Interviewer: The target is the biopolymer transport protein ExbD from Pseudomonadota.

Target sequence: MTPQPPMPDPVKNKVGVDADGVIRWNGAAIDRLTLRQYLAASLRMPVEPELQFQPDAAARYLAVDEVLADIRRSGVTKLGFVGNERYRDF

Starting minibinder sequence: SFVDDMIEVFRYLWKIISAEKAGDDEEAEKLAKELEEFIKKAVKGGEISADELEYLINMIEKEEIFSKDPRIKRLVEVLKELLKKMQ

A model of the two together, with the target as the first chain:
């Protein structure tokens, strides 16, 4: 039995940082190594999926900044920022 | 690239919010001035087009934690004036 790691969704993925600094990819807690792997996997897909970055309002700057640095280094080109459910424009 | 500029803008915005939560209004004001200068420099240098500046303004206004912040609201007004000059 092989654990099924979260794979990038082919259309849209959400990355967040919670108040405790935990990185979440589509809700699943991950570390920075896994984040970099998912970002790289996204770029290898036939069509690059959208990446939405939504840190928790209470997330500390340093934790948010580390994730942004990983996103920048990855080379993704479809980056957006998502508010709460009341803001669904894209 | 514009993605790099978007990330830098977001880094500044989050740092401003963090400074305000820490009660460091002096740092928040310094950061807001730096962000304004960053955007003006990028526009003047051709790194940010009018369409891209409009996208940034909309992105900021769609995020509640930014759009309700008085300091960021003042920044947005400056950016809208810059956009008018570009058109």
């Amino acid at each position: 039995m092989t654990p099924q790691p979260p794979m990038p969704d082919p259309v849209k993925n959400k990355v967040g940082v919670d108040a405790d600094g935990v990185i979440r990819w589509n809700g699943a807690a991950i570390d920075r190594l896994t984040l970099r792997q998912y970002l790289a996997a996204s770029l290898r897909m036939p069509v690059e999926p959208e990446l939405q970055f939504q840190p928790d309002a209470a997330a500390r700057y340093l934790a948010v900044d580390e994730v942004l640095a990983d996103i920048r280094r990855s080379g993704v080109t479809k980056l957006g920022f998502v508010g709460n459910e009341r803001y669904r424009d894209f | 690239s514009f993605v790099d500029d978007m990330i830098e803008v977001f880094r500044y915005l989050w740092k401003i919010i963090s400074a305000e939560k820490a009660g460091d209004d002096e740092e928040a004001e310094k950061l807001a001035k730096e962000l304004e200068e960053f955007i003006k420099k990028a526009v003047k240098g051709g790194e940010i087009s009018a369409d891209e500046l409009e996208y940034l303004i909309n992105m900021i206004e769609k995020e509640e934690i930014f759009s309700k912040d008085p300091r960021i609201k003042r920044l947005v007004e400056v950016l809208k004036e810059l956009l008018k000059k570009m058109q």

All structures and binding outcomes here are predictions, with no experiment behind them.

The first variant is F10L in the binder. What happens?

Designer: F10, on the binder's first helix, rests against the target's F53, P55, L68 and F81. The replacement is predicted to boost binding, so this variant becomes the template, the design that further replacements build on. Leucine keeps all those partners except P55. A smaller, more flexible hydrophobic side chain may fit more easily among them.

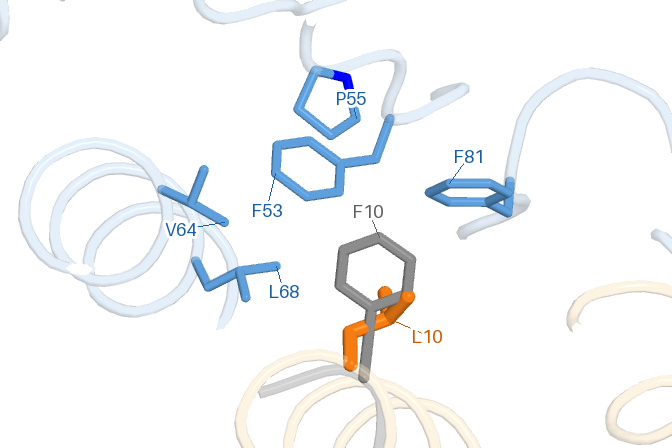
F10L is shown with target F53, P55, L68 and F81, with the old side chain in gray, the new one in orange and target residues in blue. Each close-up shows one of several predicted models, with close polar atoms joined by dashes; the description keeps to bonds found in a majority of the models.

Interviewer: What about I7F?

Designer: The binder's I7 lies against target L68, R72 and L79. With phenylalanine there, the design is predicted to bind far worse, and I7 stays. No reliable bound arrangement emerges, so I can only infer that the ring is too bulky for this spot.

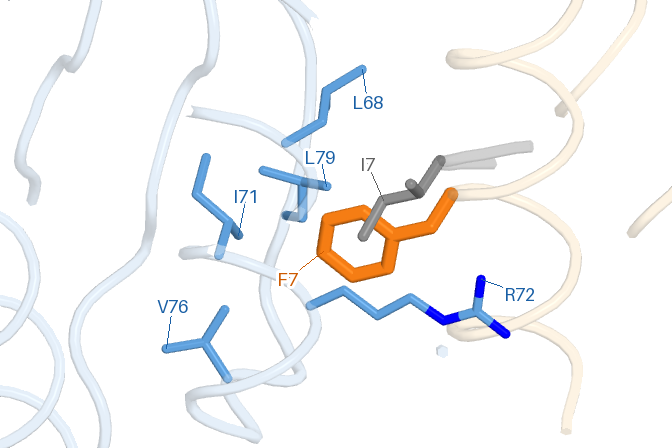
I7F is shown with target L68, I71, R72 and L79.

Interviewer: And V3T, near the start of that helix?

Designer: V3 touches the target's T77 and L79. Predicted binding is about the same, so the template keeps valine. Threonine preserves the L79 contact and hydrogen-bonds to the backbone of T77. That bond may only repay the cost of taking its hydroxyl out of water.

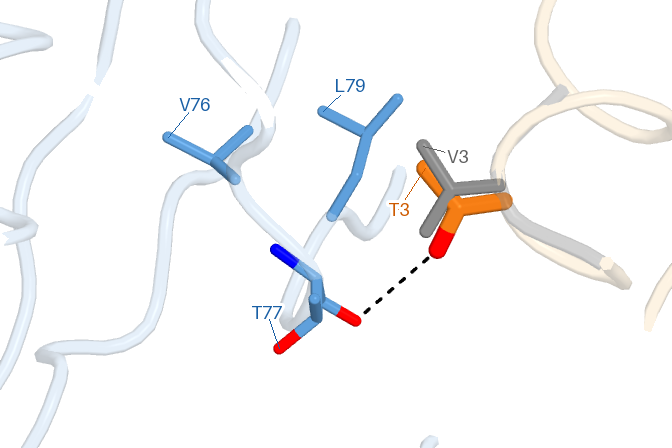
V3T appears beside target V76, T77 and L79.

Interviewer: How does E8R/K15Q/K21R/K62E fare?

Designer: On the first helix, E8 forms a salt bridge with target R72, K15 leans on target Y61, and K21 grazes target A57 and A58. K62, on the third helix, hydrogen-bonds to the backbone of target G83. The variant is predicted to bind about as well as the template and is set aside.

R8 loses the salt bridge and E62 the hydrogen bond, while Q15 still meets target Y61 and R21 bonds to the target backbone at A57 and A59. Gains and losses may cancel, or each may be small.

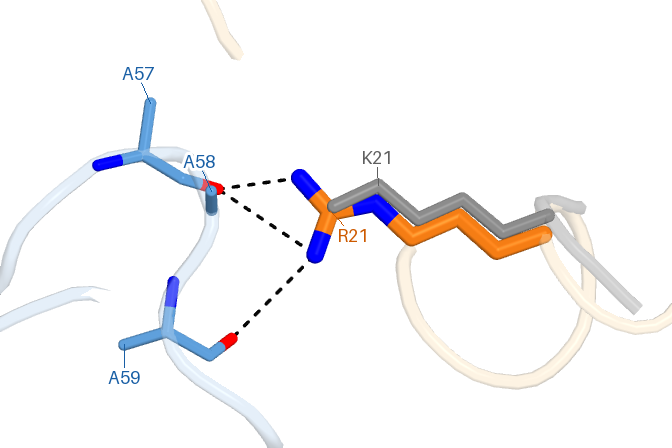
K21R is shown with target A57, A58 and A59.

Interviewer: What does K62E do alone?

Designer: It removes the same lysine from beside target G83, and predicted binding hardly moves, so K62 remains. The glutamate only brushes target N84, which suggests that the bond to G83 contributes little.

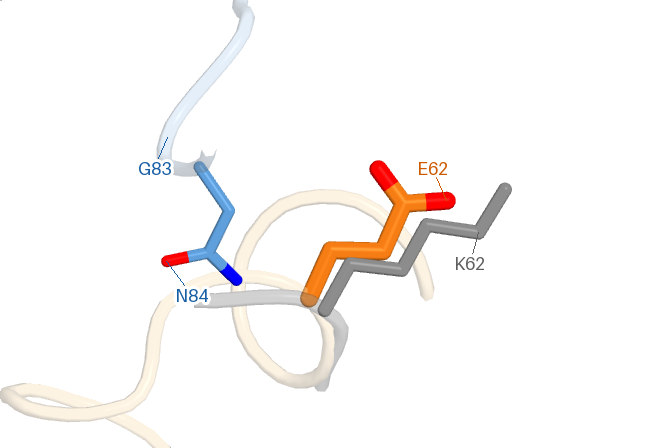
K62E appears with target G83 and N84.

Interviewer: What comes of E8Q/R11Y/K62I/E63D?

Designer: E8 pairs with target R72, and K62 bonds to target G83. R11 makes a salt bridge with target D65 and a hydrogen bond to target Y61, though it sits near the target's positive R72. E63, in a loop, touches target F81. Together the replacements are predicted to diminish binding sharply, and none is kept. The modelled complex is too uncertain to read contacts from. Losing both salt bridges is a plausible cause, but no single replacement can be blamed.

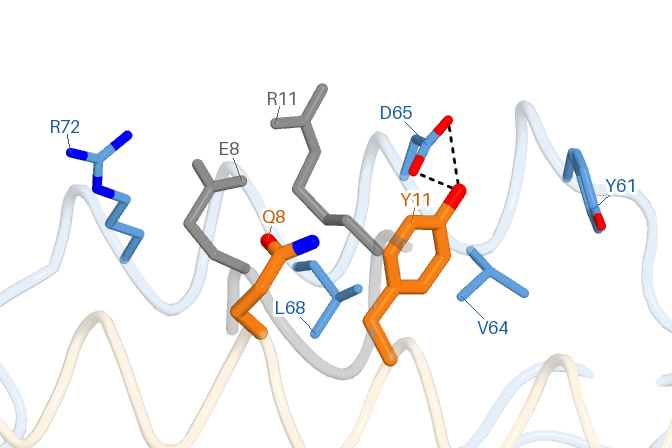
R11Y and E8Q are shown with target Y61, D65, L68 and R72.

Interviewer: Back at binder position 3, what about V3Y?

Designer: Valine sits against target T77 and L79. The tyrosine variant is predicted to bind much worse and is dropped. Y3 bonds to the backbone of target V76 and touches target L79 and F90, but binder I7 loses target L68 and L79, and binder Y55 loses its backbone bond to target F81. The large ring seems to make its own contacts by displacing more useful ones.

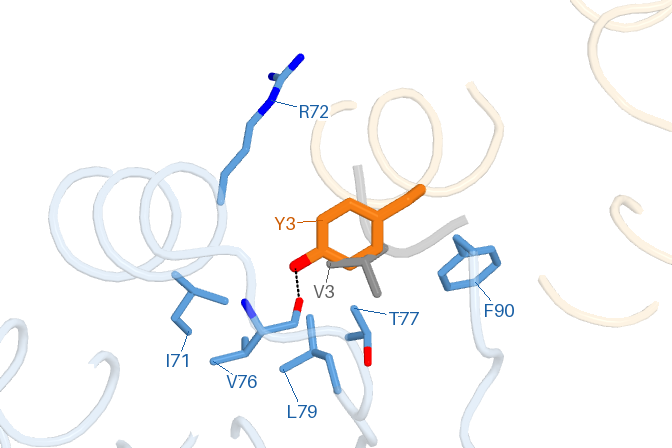
V3Y appears among target V76, T77, L79 and F90.

Interviewer: And M59Y, on the binder's third helix?

Designer: M59 lies against target F81. Predicted binding is essentially unchanged, so methionine stays. Tyrosine holds that contact, binder M6 and Y55 also settle against F81, and binder I7 reaches target I71, while binder E63 lets go of F81. There appears to be room for a ring here, but no net benefit.

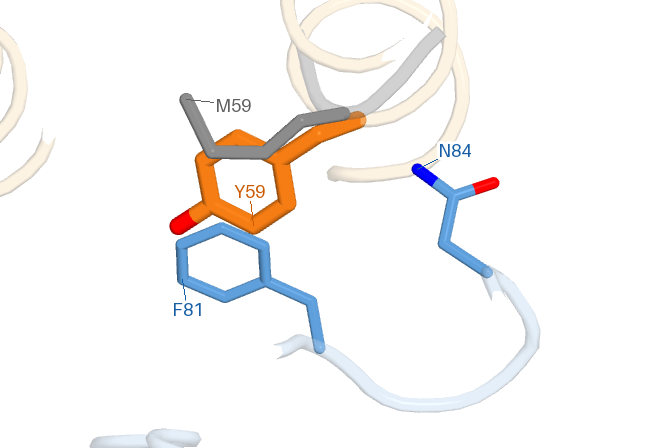
M59Y is shown with target F81 and N84.

Interviewer: What happens with I7L/R11N/D51F/E54D?

Designer: I7 meets target L68, R72 and L79, and R11 engages target Y61 and D65. D51 and E54, on the third helix, have no stable partner on the target. This set is predicted to diminish binding greatly, and the template stands. No trustworthy placement of the binder emerges. I suspect the two interface replacements, since leucine branches differently and asparagine lacks arginine's reach and charge, but neither is isolated.

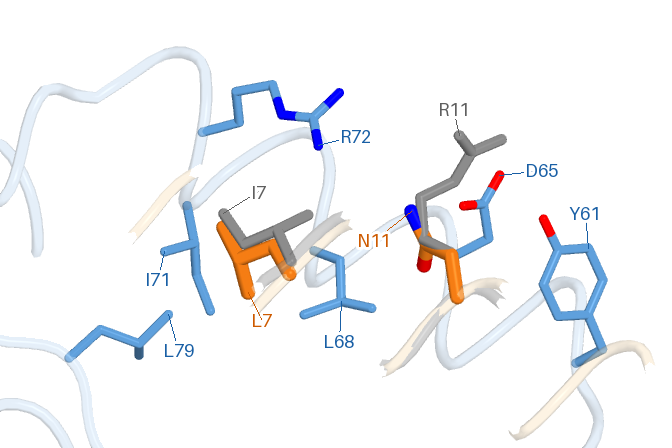
I7L and R11N, laid onto the template's pose, are shown with target Y61, D65, L68, R72 and L79.

Interviewer: How about E63H in the binder's loop?

Designer: E63 rests on target F81. The variant is predicted to bind worse, so glutamate is retained. Histidine finds no lasting contact, and binder R11 loses its bond to target Y61, although binder K62 now touches target N84. Glutamate's flexible carbon stem may lie against F81 in a way that histidine's ring cannot.

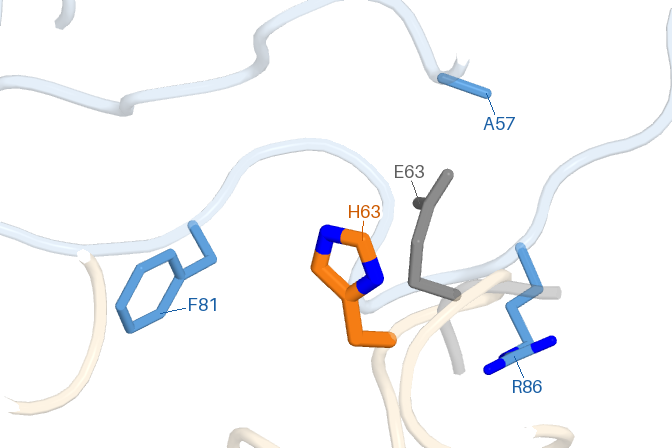
E63H appears with target A57, F81 and R86.

Interviewer: What does V3T/M6L/K21R/E52Q do?

Designer: V3 touches target T77 and L79, M6 also meets L79, K21 skims target A57 and A58, and E52 on the third helix contacts target F90. The combination is predicted to bind better and becomes the template.

T3 adds a hydrogen bond to the target backbone at T77, and R21 does so at A57 and A59. L6 touches target L79 and G80, and Q52 stays on F90. Binder R11 trades its bond to target Y61 for contact with target L68. V3T is neutral alone and K21R belongs to an earlier neutral set, so the gain may come from the other two or from small effects adding up.

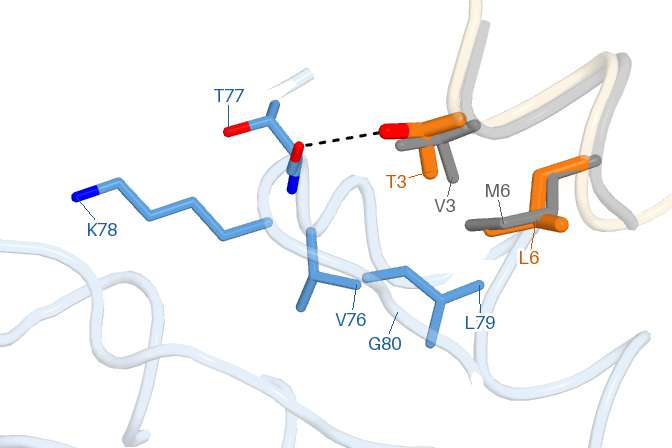
V3T and M6L are shown with target T77, L79 and G80.

Interviewer: And E8M on this template?

Designer: E8 still has its salt bridge to target R72. Predicted binding stays level, and the replacement is not adopted. Methionine makes no consistent contact, but binder D4 forms a salt bridge with R72, so a neighbouring acid can probably cover the loss.

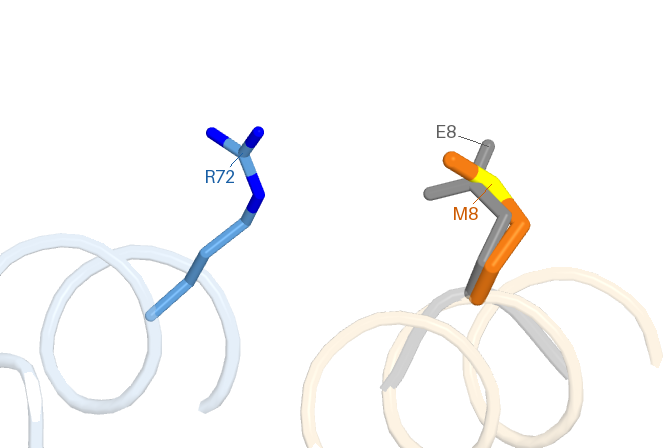
E8M appears beside target R72.

Interviewer: What about L10I/W14Y/E54L/Y55T?

Designer: L10 touches target L68 and F81. W14, a helix turn further along, spans target P55, Y61, V64 and F81 and bonds to the backbone of target A59. Y55 bonds to the backbone of target F81 and touches target N84 and Y87, while E54 has no steady partner. The variant is predicted to bind far worse and is discarded.

I10 keeps its contacts and adds target F53, but Y14 retains only P55 and V64, and neither L54 nor T55 engages the target. Shrinking the aromatics at 14 and 55 is the likely cost, though their shares cannot be separated.

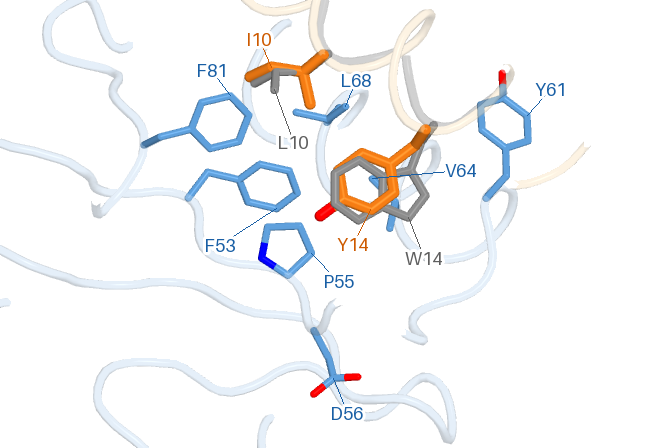
W14Y and L10I are shown with target F53, P55, Y61, V64, L68 and F81.

Interviewer: How does D25L turn out?

Designer: D25 sits on the binder's second helix, with no stable target contact. Leucine there is predicted to boost binding and joins the template. It makes no stable contact either. Binder R11 regains its hydrogen bond to target Y61, but the contacts do not explain how this replacement helps.

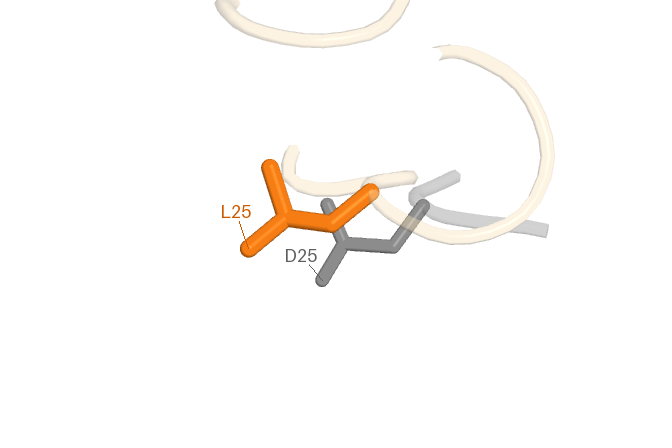
D25L is shown, with no target residue close enough to draw.

Interviewer: And E8L/Q52S/E54D/E63D?

Designer: E8 pairs with target R72 and E63 touches target F81, while Q52 and E54 have no firm contacts in this template. These replacements are predicted to diminish binding severely, so none carries forward. L8 and D63 lose their partners, S52 grazes target F90, and D54 bonds to target Y87. Binder R11 again loses its bond to target Y61, which binder S18 now touches.

Since E8M is tolerated and E63H is not, shortening residue 63 is a reasonable suspect. However, binder D4 gains no compensating salt bridge this time, so position 8 may matter too.

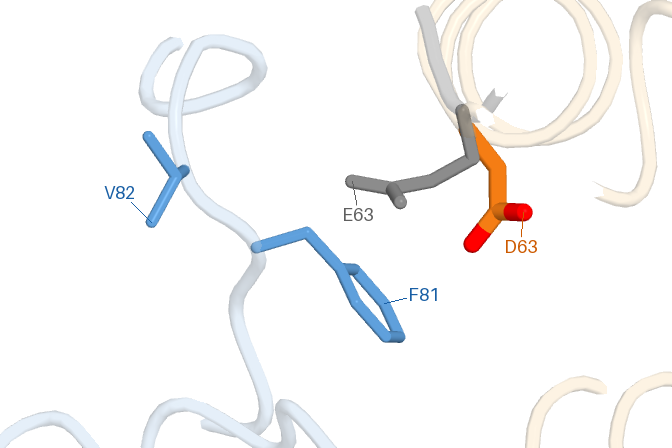
E63D appears with target F81 and V82.

Interviewer: What does L6I do?

Designer: L6 lies against target L79. With isoleucine, the design is predicted to bind worse, and leucine stays. I6 scarcely reaches L79, binder Y55 loses its backbone bond to target F81, and binder R11 comes near the like charge of target R72. Branching closer to the backbone probably costs the reach this position needs.

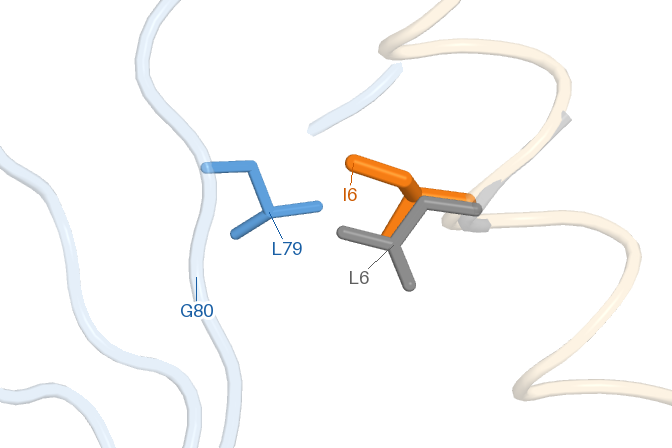
L6I is shown with target L79 and G80.

Interviewer: And I65V, on the binder's fourth helix?

Designer: I65 touches target A57. The variant is predicted to bind about equally well, leaving the template as it is. Valine makes the same contact, so isoleucine's extra carbon appears dispensable.

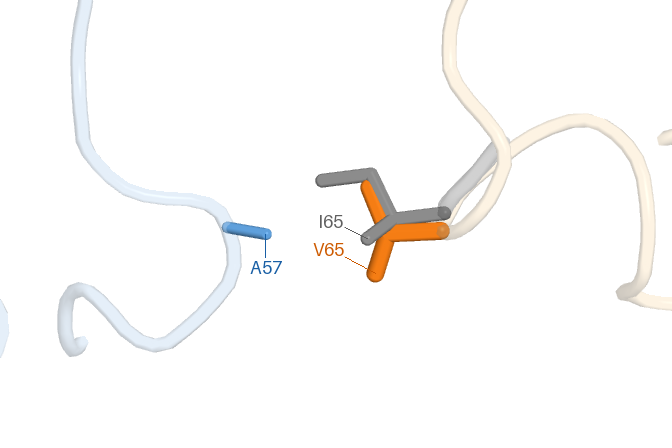
I65V appears beside target A57.

Interviewer: Which design is best overall?

Designer: The template carrying V3T/M6L/F10L/K21R/D25L/E52Q. It is predicted to bind far better than the starting design, and its interface is modelled with confidence.

Final sequence: SFTDDLIEVLRYLWKIISAERAGDLEEAEKLAKELEEFIKKAVKGGEISADQLEYLINMIEKEEIFSKDPRIKRLVEVLKELLKKMQ

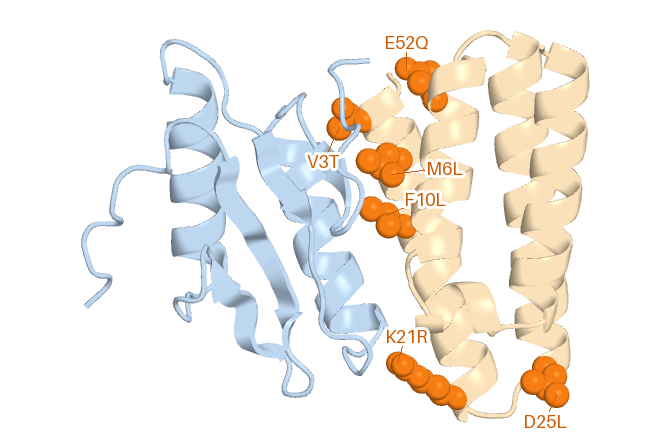
The whole final complex is shown with the target in pale blue, the binder in pale orange and the side chains that differ from the start as orange spheres.

Interviewer: So what does this target want from a binder?

Designer: The predictions favor a first helix that lays medium-sized aliphatic side chains, L6, I7 and L10, across the target's hydrophobic L68, L79 and F81. Further along, they favor keeping W14 against target P55 and V64, and R11 paired with target D65 and Y61. Binder Y55, M59 and E63 gather around target F81, with Y55 bonding to its backbone. The case for R11, W14 and Y55 rests on contacts and grouped replacements only.

Around that core, the favored design has T3 and R21 bonding to the target backbone, and acids at binder positions 4 and 8 facing target R72. Leucine is favored at 25 for reasons that remain unclear, while positions 59, 62 and 65 tolerate the single replacements tried.

The predictions argue against large rings at binder positions 3 and 7, isoleucine at 6, and histidine or possibly aspartate at 63. At the first helix's hydrophobic positions, they favor side chains of the fitting shape over added bulk.